# Designing a nanobody against a molybdopterin synthase sulfur carrier subunit

The target is the molybdopterin synthase sulfur carrier subunit from Planctomycetota.

Target sequence: MEVQVRLFAGFREGRFNRRAVEVPDGSCLGDLFEQLDLPKGRATIRMVNGRHAELDCPLAADDVVAIFPAIAGG

Starting nanobody sequence: QVQLVESGGGLVQAGGSLRLSCAASGSISDDDIVGWYRQAPGKQRELVAAIVSEDLTIYADSVKGRFTLSRDNAKNTVYLQMNSLKPEDTAVYYCNVESDDEYWGQGTQVTVSS

Backbone model:
Amino acid sequence: MEVQVRLFAGFREGRFNRRAVEVPDGSCLGDLFEQLDLPKGRATIRMVNGRHAELDCPLAADDVVAIFPAIAGG
Amino acid sequence: QVQLVESGGGLVQAGGSLRLSCAASGSISDDDIVGWYRQAPGKQRELVAAIVSEDLTIYADSVKGRFTLSRDNAKNTVYLQMNSLKPEDTAVYYCNVESDDEYWGQGTQVTVSS
């Protein structure tokens, strides 16, 4: 299944700004983080379809995922 | 290209209030994330509040119930109402827009005396 992913600030470096990402059916947000090699710590704000989500949040096809830092440099 | 200009910072007594304004020059999309970060001396810049979507505004735990983030699309301006200020709120406050690029203001100093 595909999900729409927006990455912000330092999470873009070596990755992308915005992309449709293929994930296995039944994946959760944490599986997406592992696939993208994203940090799972307290410095990360996670949004699925405009709502705050935890790493165990199940994903569905065409979900919109936004990931940005709670602590920014710049 | 978006330019951001913060205003409204200053010196205030503990328990007081300030209202920060961030005027944007250029277009801000409804899909953009707008908000405020702050940086105290010797610390990393941390999120204070962000409007993530039409239905969701996120606040740092340390400011919940005291700060209110709002947006005036007609004036292309974002406001941070800060009530019940504490000395630990002392920092430089930065306006931020996260779109395809990230945009930052120059910062406005907020100092809360005990």

The site on the target combines hydrophobic strand residues, including Phe8, Ile45, Met47 and Phe68, with the charged Arg6, Arg12 and Arg18. Loops supply Ala9, Asn17, Gly50, His52 and the stretch from Ala70 to Ala72.

All structures and binding outcomes here are computed, not measured. Numbering is sequential along each chain and follows no antibody scheme. Replacements are always in the binder, whose variable loops are CDR1, CDR2 and CDR3.

## CDR1 and CDR2

Problem 1: What does D32L+S53K, spanning CDR1 and CDR2, do to the starting design?

Solution: It ranks worse and is dropped. Neither version can be placed reliably on the target, so contacts cannot explain the difference.

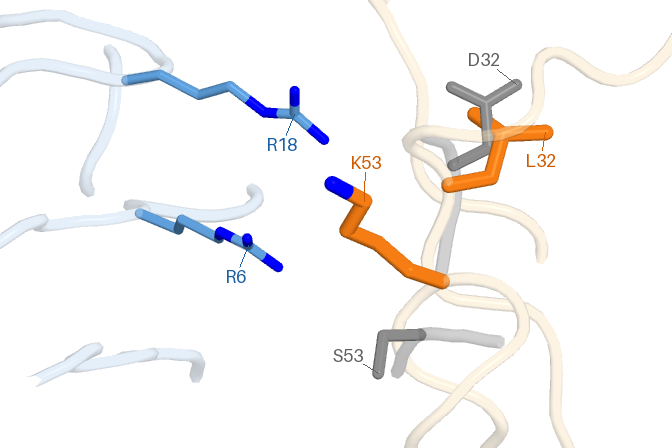
D32L+S53K near target Arg6 and Arg18, with the old binder laid onto the new pose, old side chains in gray, new ones in orange and target residues in blue. Dashes in these pictures mark polar contacts in a single prediction; the text counts only contacts that most of the models share.

Problem 2: How does the starting design respond to L56G+I58Y, both in CDR2?

Solution: The pair is expected to help, giving the best design so far. A defined pose emerges, with binder Tyr58 against target Ile45, Met47 and His52, and binder Gly56 just grazing target Gly50. A broad aromatic ring plausibly suits this largely nonpolar patch, though the two replacements cannot be credited separately.

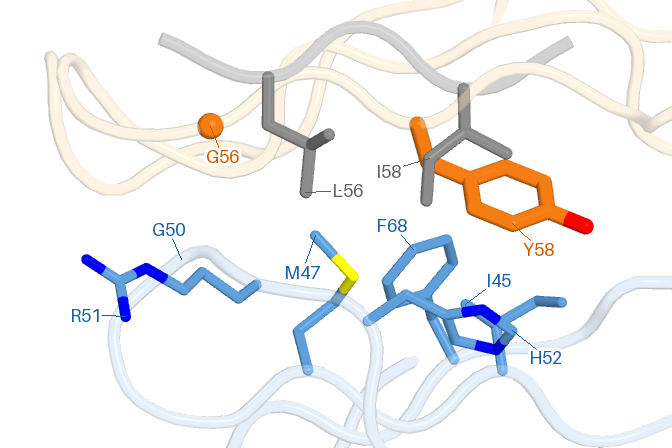
L56G+I58Y beside target Ile45, Met47, Gly50, Arg51, His52 and Phe68.

## CDR3 and the hydrophobic strand surface

Problem 3: With Gly56 and Tyr58 carried forward, what follows from S99A in CDR3?

Solution: The ranking is about level, so Ser99 stays. Either residue hydrogen-bonds to target Arg12 through its backbone, which probably makes the serine hydroxyl dispensable.

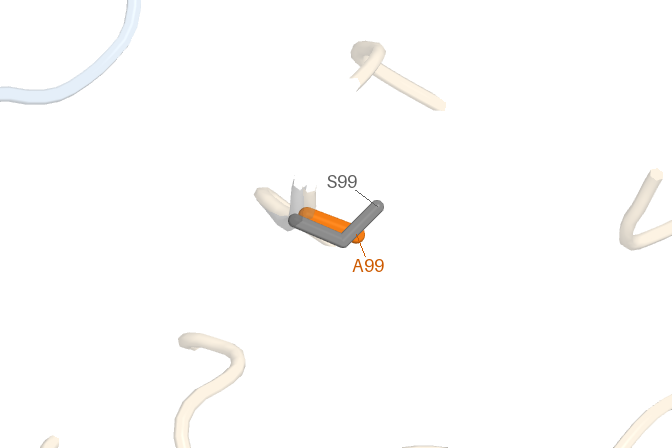
S99A, with no target residue near enough to be drawn.

Problem 4: How does V52I+E102T, in CDR2 and CDR3, compare with the best design so far?

Solution: It ranks about the same and is not kept. Binder Ile52 rests on target Met47 and Phe68 as valine does, so its extra carbon finds no new partner. Binder position 102 only brushes target Ala9 with either side chain.

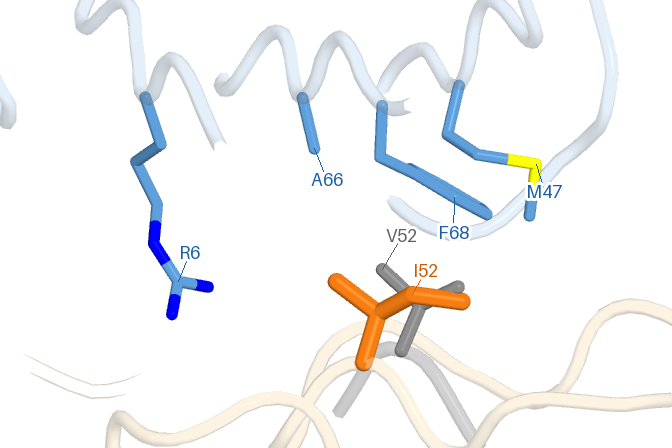
V52I among target Arg6, Met47, Ala66 and Phe68.

Problem 5: What is the effect of I33L+G56V, in CDR1 and CDR2?

Solution: Little change is expected, and neither replacement is adopted. Binder Leu33 covers target Phe8 and Phe68 as isoleucine does. Binder Val56 settles against target Met47 and Gly50, and the backbone of binder Val52 gains a hydrogen bond to target Arg6. Added contacts do not necessarily improve a design.

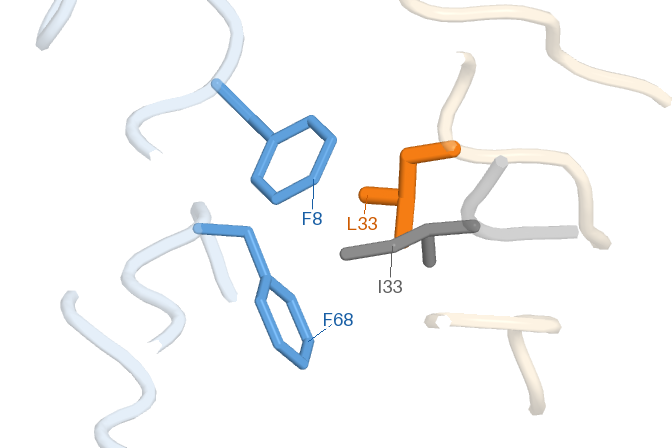
I33L beside target Phe8 and Phe68.

Problem 6: Where does I33V+S99Y rank, with a smaller side chain in CDR1 and a larger one in CDR3?

Solution: It roughly ties with the best design so far, which stands. Binder Val33 still reaches target Phe8 and Phe68, and binder Tyr99 keeps the backbone bond to target Arg12. Both positions seem to tolerate a change in size.

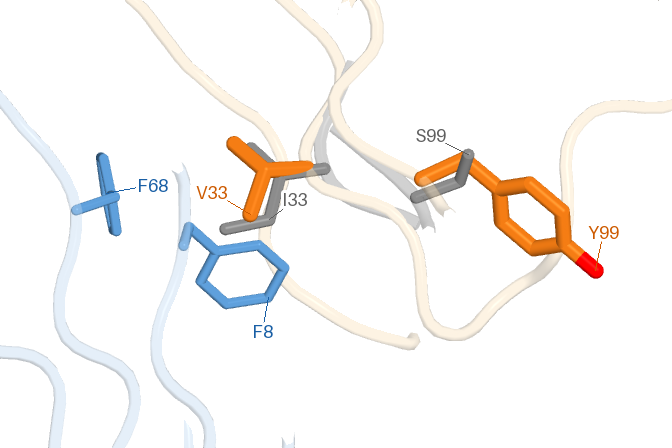
I33V+S99Y with target Phe8 and Phe68.

Problem 7: What happens with D32Y+Y58L, in CDR1 and CDR2?

Solution: This design is inferior by the score. Binder Leu58 retains target Ile45, Met47 and His52 and adds Phe68, while binder position 32 still only skims target Arg6. The contacts leave the decline unexplained; losing either the ring at 58 or the negative charge at 32 could matter.

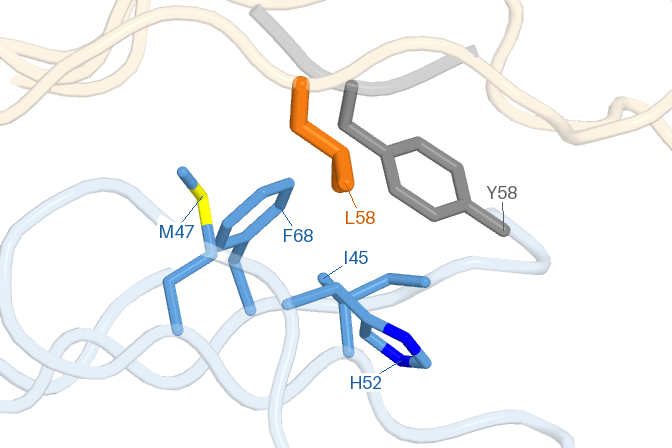
Y58L against target Ile45, Met47, His52 and Phe68.

Problem 8: How does V52R+S99E fare, adding charges to CDR2 and CDR3?

Solution: It is expected to hurt. Binder Arg52 gives up valine's packing against target Met47 and Phe68 for glancing contact with Val64 and Ala66. Since binder Glu99 preserves the backbone bond to target Arg12, the lost hydrophobic packing is the likelier cause, although it is not tested alone.

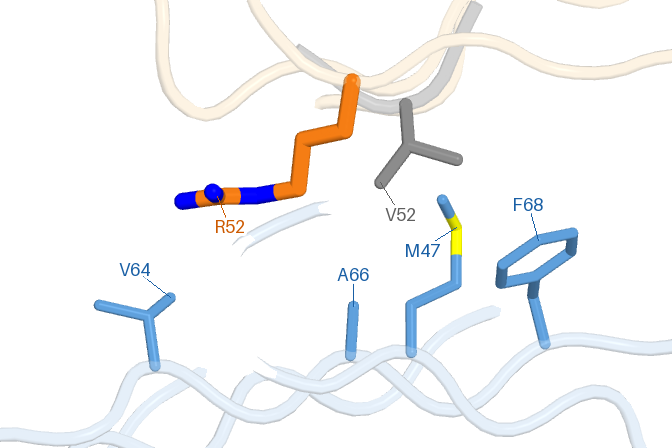
V52R near target Met47, Val64, Ala66 and Phe68.

## The target's loops and neighboring strands

Problem 9: What comes of G56D+E102Y, in CDR2 and CDR3?

Solution: The pair ranks worse. Beforehand, binder Gly56 and Glu102 lightly touch target Gly50 and Ala9, respectively; afterward, the binder has no dependable pose. Positions with little contact can evidently still matter, though either replacement could be responsible.

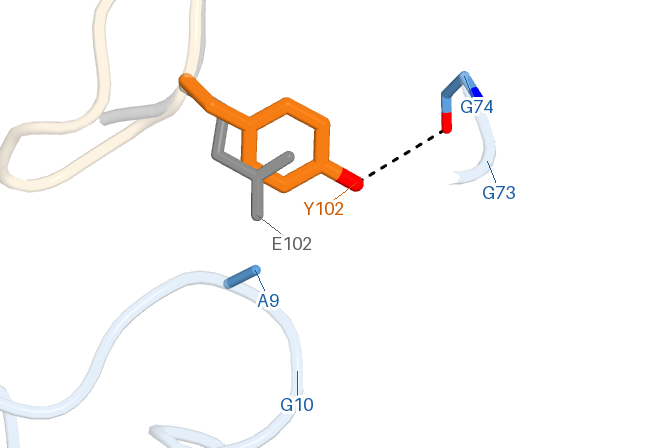
E102Y near target Ala9, Gly10, Gly73 and Gly74.

Problem 10: How does I33H+V52L, in CDR1 and CDR2, affect the design?

Solution: By the score, the result is inferior. Binder His33 keeps target Phe8 but loses Phe68, while binder Leu52 adds target Phe8 to Met47 and Phe68. Hydrogen bonds also vanish between the binder's Asp31 backbone and target Arg6, and between binder Tyr37 and the target's Pro69 backbone. Polar histidine may suit the phenylalanines poorly, or leucine may shift the fit.

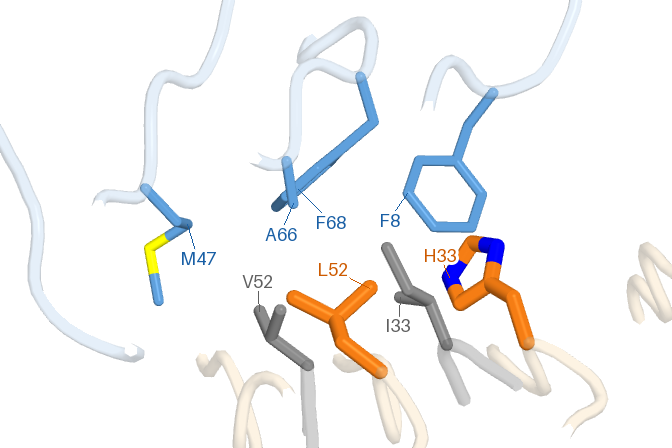
I33H+V52L with target Phe8, Met47, Ala66 and Phe68.

Problem 11: What does G56R in CDR2 do by itself?

Solution: It ranks far worse. Binder Gly56 sits just within reach of target Gly50, and with arginine there the pose becomes uncertain. A long, positive side chain may be hard to accommodate by this target loop, which carries its own Arg51.

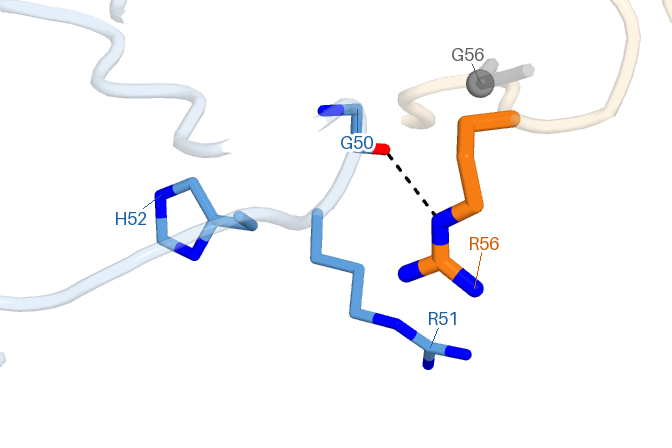
G56R beside target Gly50, Arg51 and His52.

Problem 12: What should we expect from E98P in CDR3?

Solution: This replacement is expected to hurt. Binder Glu98 lies against target Phe8, whereas proline merely grazes Ala9. The hydrogen bonds from binder Tyr37 to target Pro69 and from binder Ser99 to target Arg12 also disappear. Proline restricts the backbone and lacks an amide hydrogen, so it may distort the base of the loop.

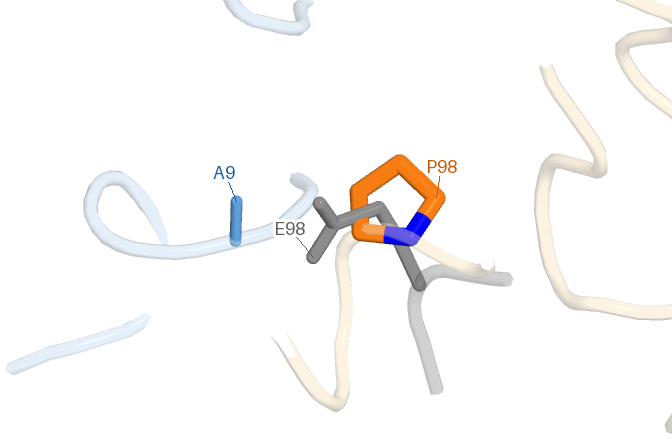
E98P near target Ala9, with the old binder laid onto the new pose.

Problem 13: Where does D31N+A50I, in CDR1 and CDR2, leave the design?

Solution: It ranks worse. Binder Asn31 keeps the backbone bond to target Arg6, and binder Ile50 presses on target Phe68, which alanine hardly reaches. These contacts do not account for the result, although lost charge at 31 and crowding at 50 are both possible.

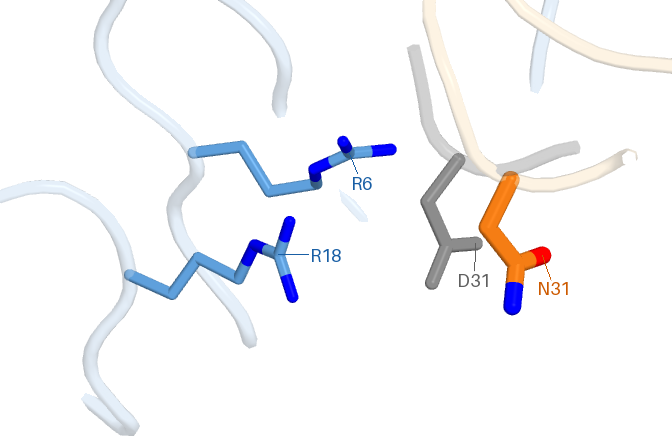
D31N beside target Arg6 and Arg18.

Problem 14: How does I33Q+Y58L, also in CDR1 and CDR2, compare?

Solution: It is far inferior by the score. Binder Ile33 had covered target Phe8 and Phe68, and binder Tyr58 the patch around target Met47; now no reliable pose remains. Leu58 is compatible with a pose in trial 7, which casts suspicion on polar Gln33 or on the combination.

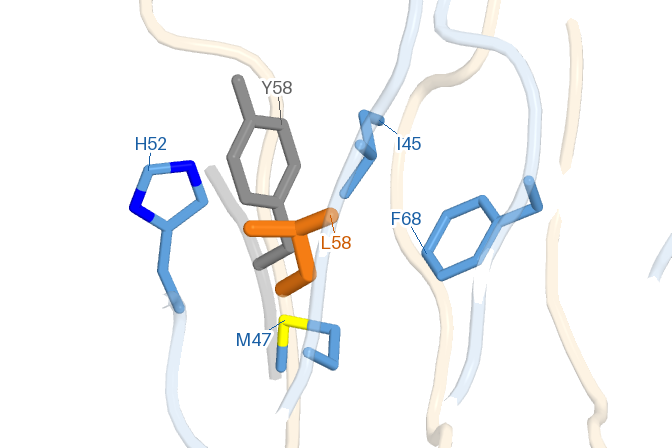
Y58L with target Ile45, Met47, His52 and Phe68.

Problem 15: What results from V52I+G56D, both in CDR2?

Solution: Together they are expected to hurt. Binder Ile52 adds target Gly50 to its contacts and binder Asp56 lies against target Gly50 and Arg51, but binder Tyr58 loses target His52. Because Ile52 is tolerated in trial 4 and both designs with Asp56 fall behind, the aspartate is the likelier cause.

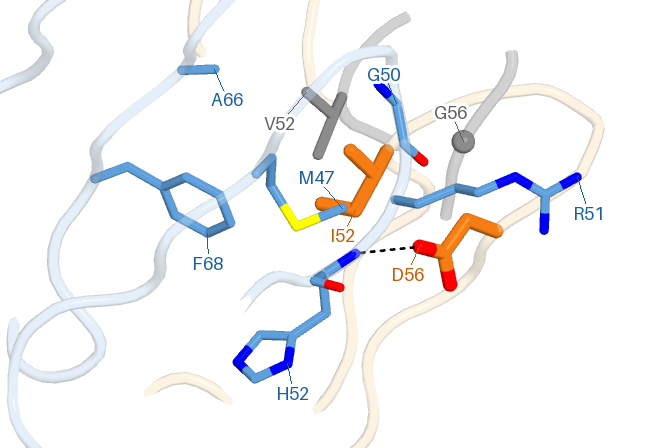
V52I+G56D among target Met47, Gly50, Arg51, His52, Ala66 and Phe68.

## Around target Phe8 and Arg12

Problem 16: The best design so far is still that of trial 2. What does I33L+E54R, in CDR1 and CDR2, do to it?

Solution: The new design ranks better, and both replacements are carried forward. Binder Leu33 meets the same target Phe8 and Phe68, and binder position 54 has no lasting target contact before or after. The contacts therefore offer no explanation, though leucine's shape or the charge reversal might contribute.

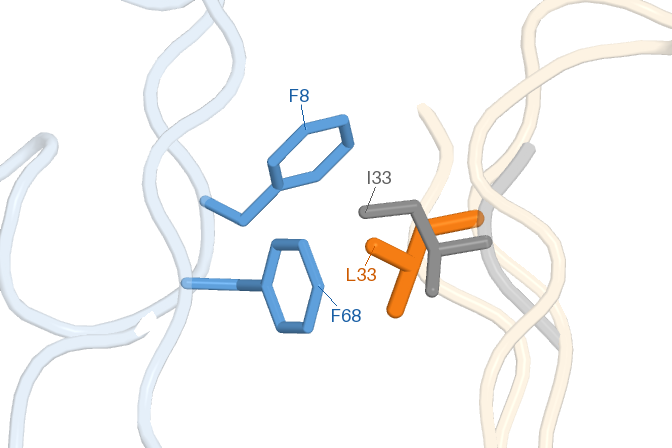
I33L against target Phe8 and Phe68.

Problem 17: What happens with L33I+E98D, which restores isoleucine in CDR1 and shortens an acidic side chain in CDR3?

Solution: The ranking hardly moves, so the pair is not kept. Binder Ile33 stays on target Phe8 and Phe68. Where binder Glu98 rests against target Phe8 and Ala9, Asp98 keeps Phe8, hydrogen-bonds to the Ala9 backbone and forms a salt bridge with Arg12. Binder Asp100 also gains a hydrogen bond to target Asn17, and binder Glu102 packs against target Ala9.

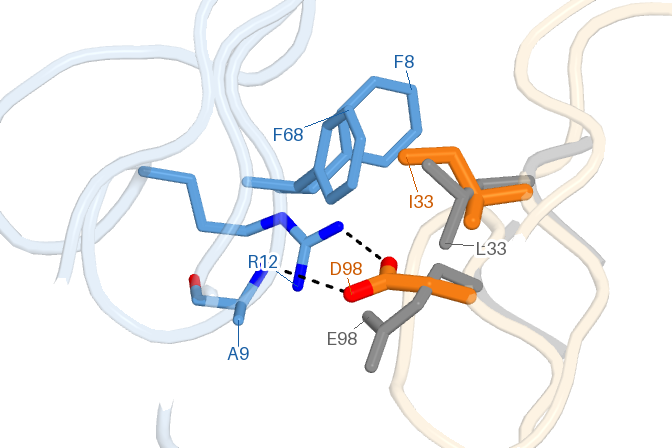
L33I+E98D with target Phe8, Ala9, Arg12 and Phe68.

Problem 18: How does E98D fare alone, with Leu33 left in place?

Solution: It is superior by the score and is kept. Binder Asp98 again retains target Phe8 while bonding to Ala9 and Arg12, and the gains at binder Asp100 and Glu102 recur. The shorter side chain appears to position its carboxylate better for these partners. Trial 17 differs only at position 33, suggesting that leucine is preferable to isoleucine in this setting.

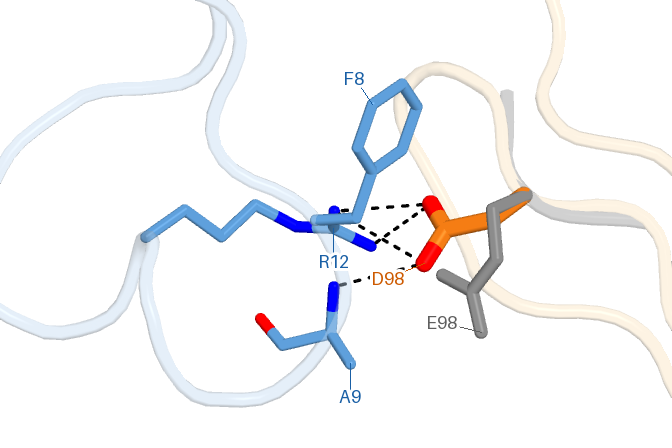
E98D beside target Phe8, Ala9 and Arg12.

## The whole interface

The overall best design carries I33L+E54R+L56G+I58Y+E98D and ranks far better than the start, with a confidently predicted interface.

Final sequence: QVQLVESGGGLVQAGGSLRLSCAASGSISDDDLVGWYRQAPGKQRELVAAIVSRDGTYYADSVKGRFTLSRDNAKNTVYLQMNSLKPEDTAVYYCNVDSDDEYWGQGTQVTVSS

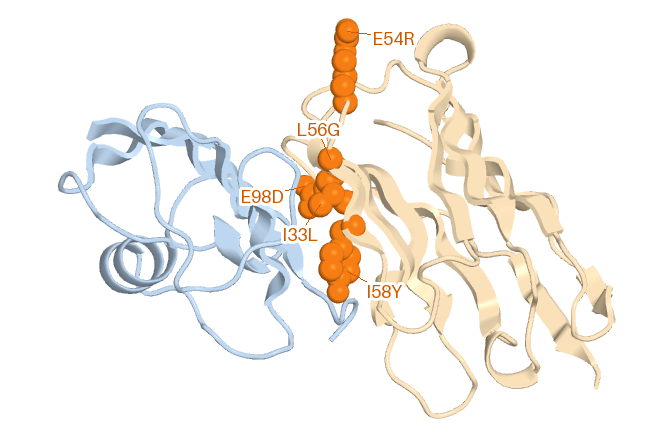
The final complex, with the target in pale blue, the binder in pale orange and side chains that differ from the start as orange spheres.

The predictions favor a binder that covers target Phe8, Ile45, Met47 and Phe68 with hydrophobic side chains: leucine at 33, valine or isoleucine at 52, and tyrosine at 58. Tyr58 enters together with Gly56, and Arg54 with Leu33, so their individual contributions remain uncertain.

Beside that surface, they favor a short acidic residue at binder position 98 to engage target Ala9 and Arg12. Binder Asp31 bonds to target Arg6 through its backbone and forms a salt bridge with Arg18, while binder Asp100 reaches target Asn17. Binder position 99 appears to accept varied side chains. The framework contributes too, with binder Tyr37, Gln44, Arg45, Leu47 and Trp104 holding the target's Phe68 to Ala72 stretch through packing and backbone hydrogen bonds.

The predictions most directly disfavor arginine at binder position 56 and proline at 98. With less certainty, because the evidence comes from paired replacements, they also argue against aspartate at 56, arginine at 52, leucine at 58 and polar side chains at 33.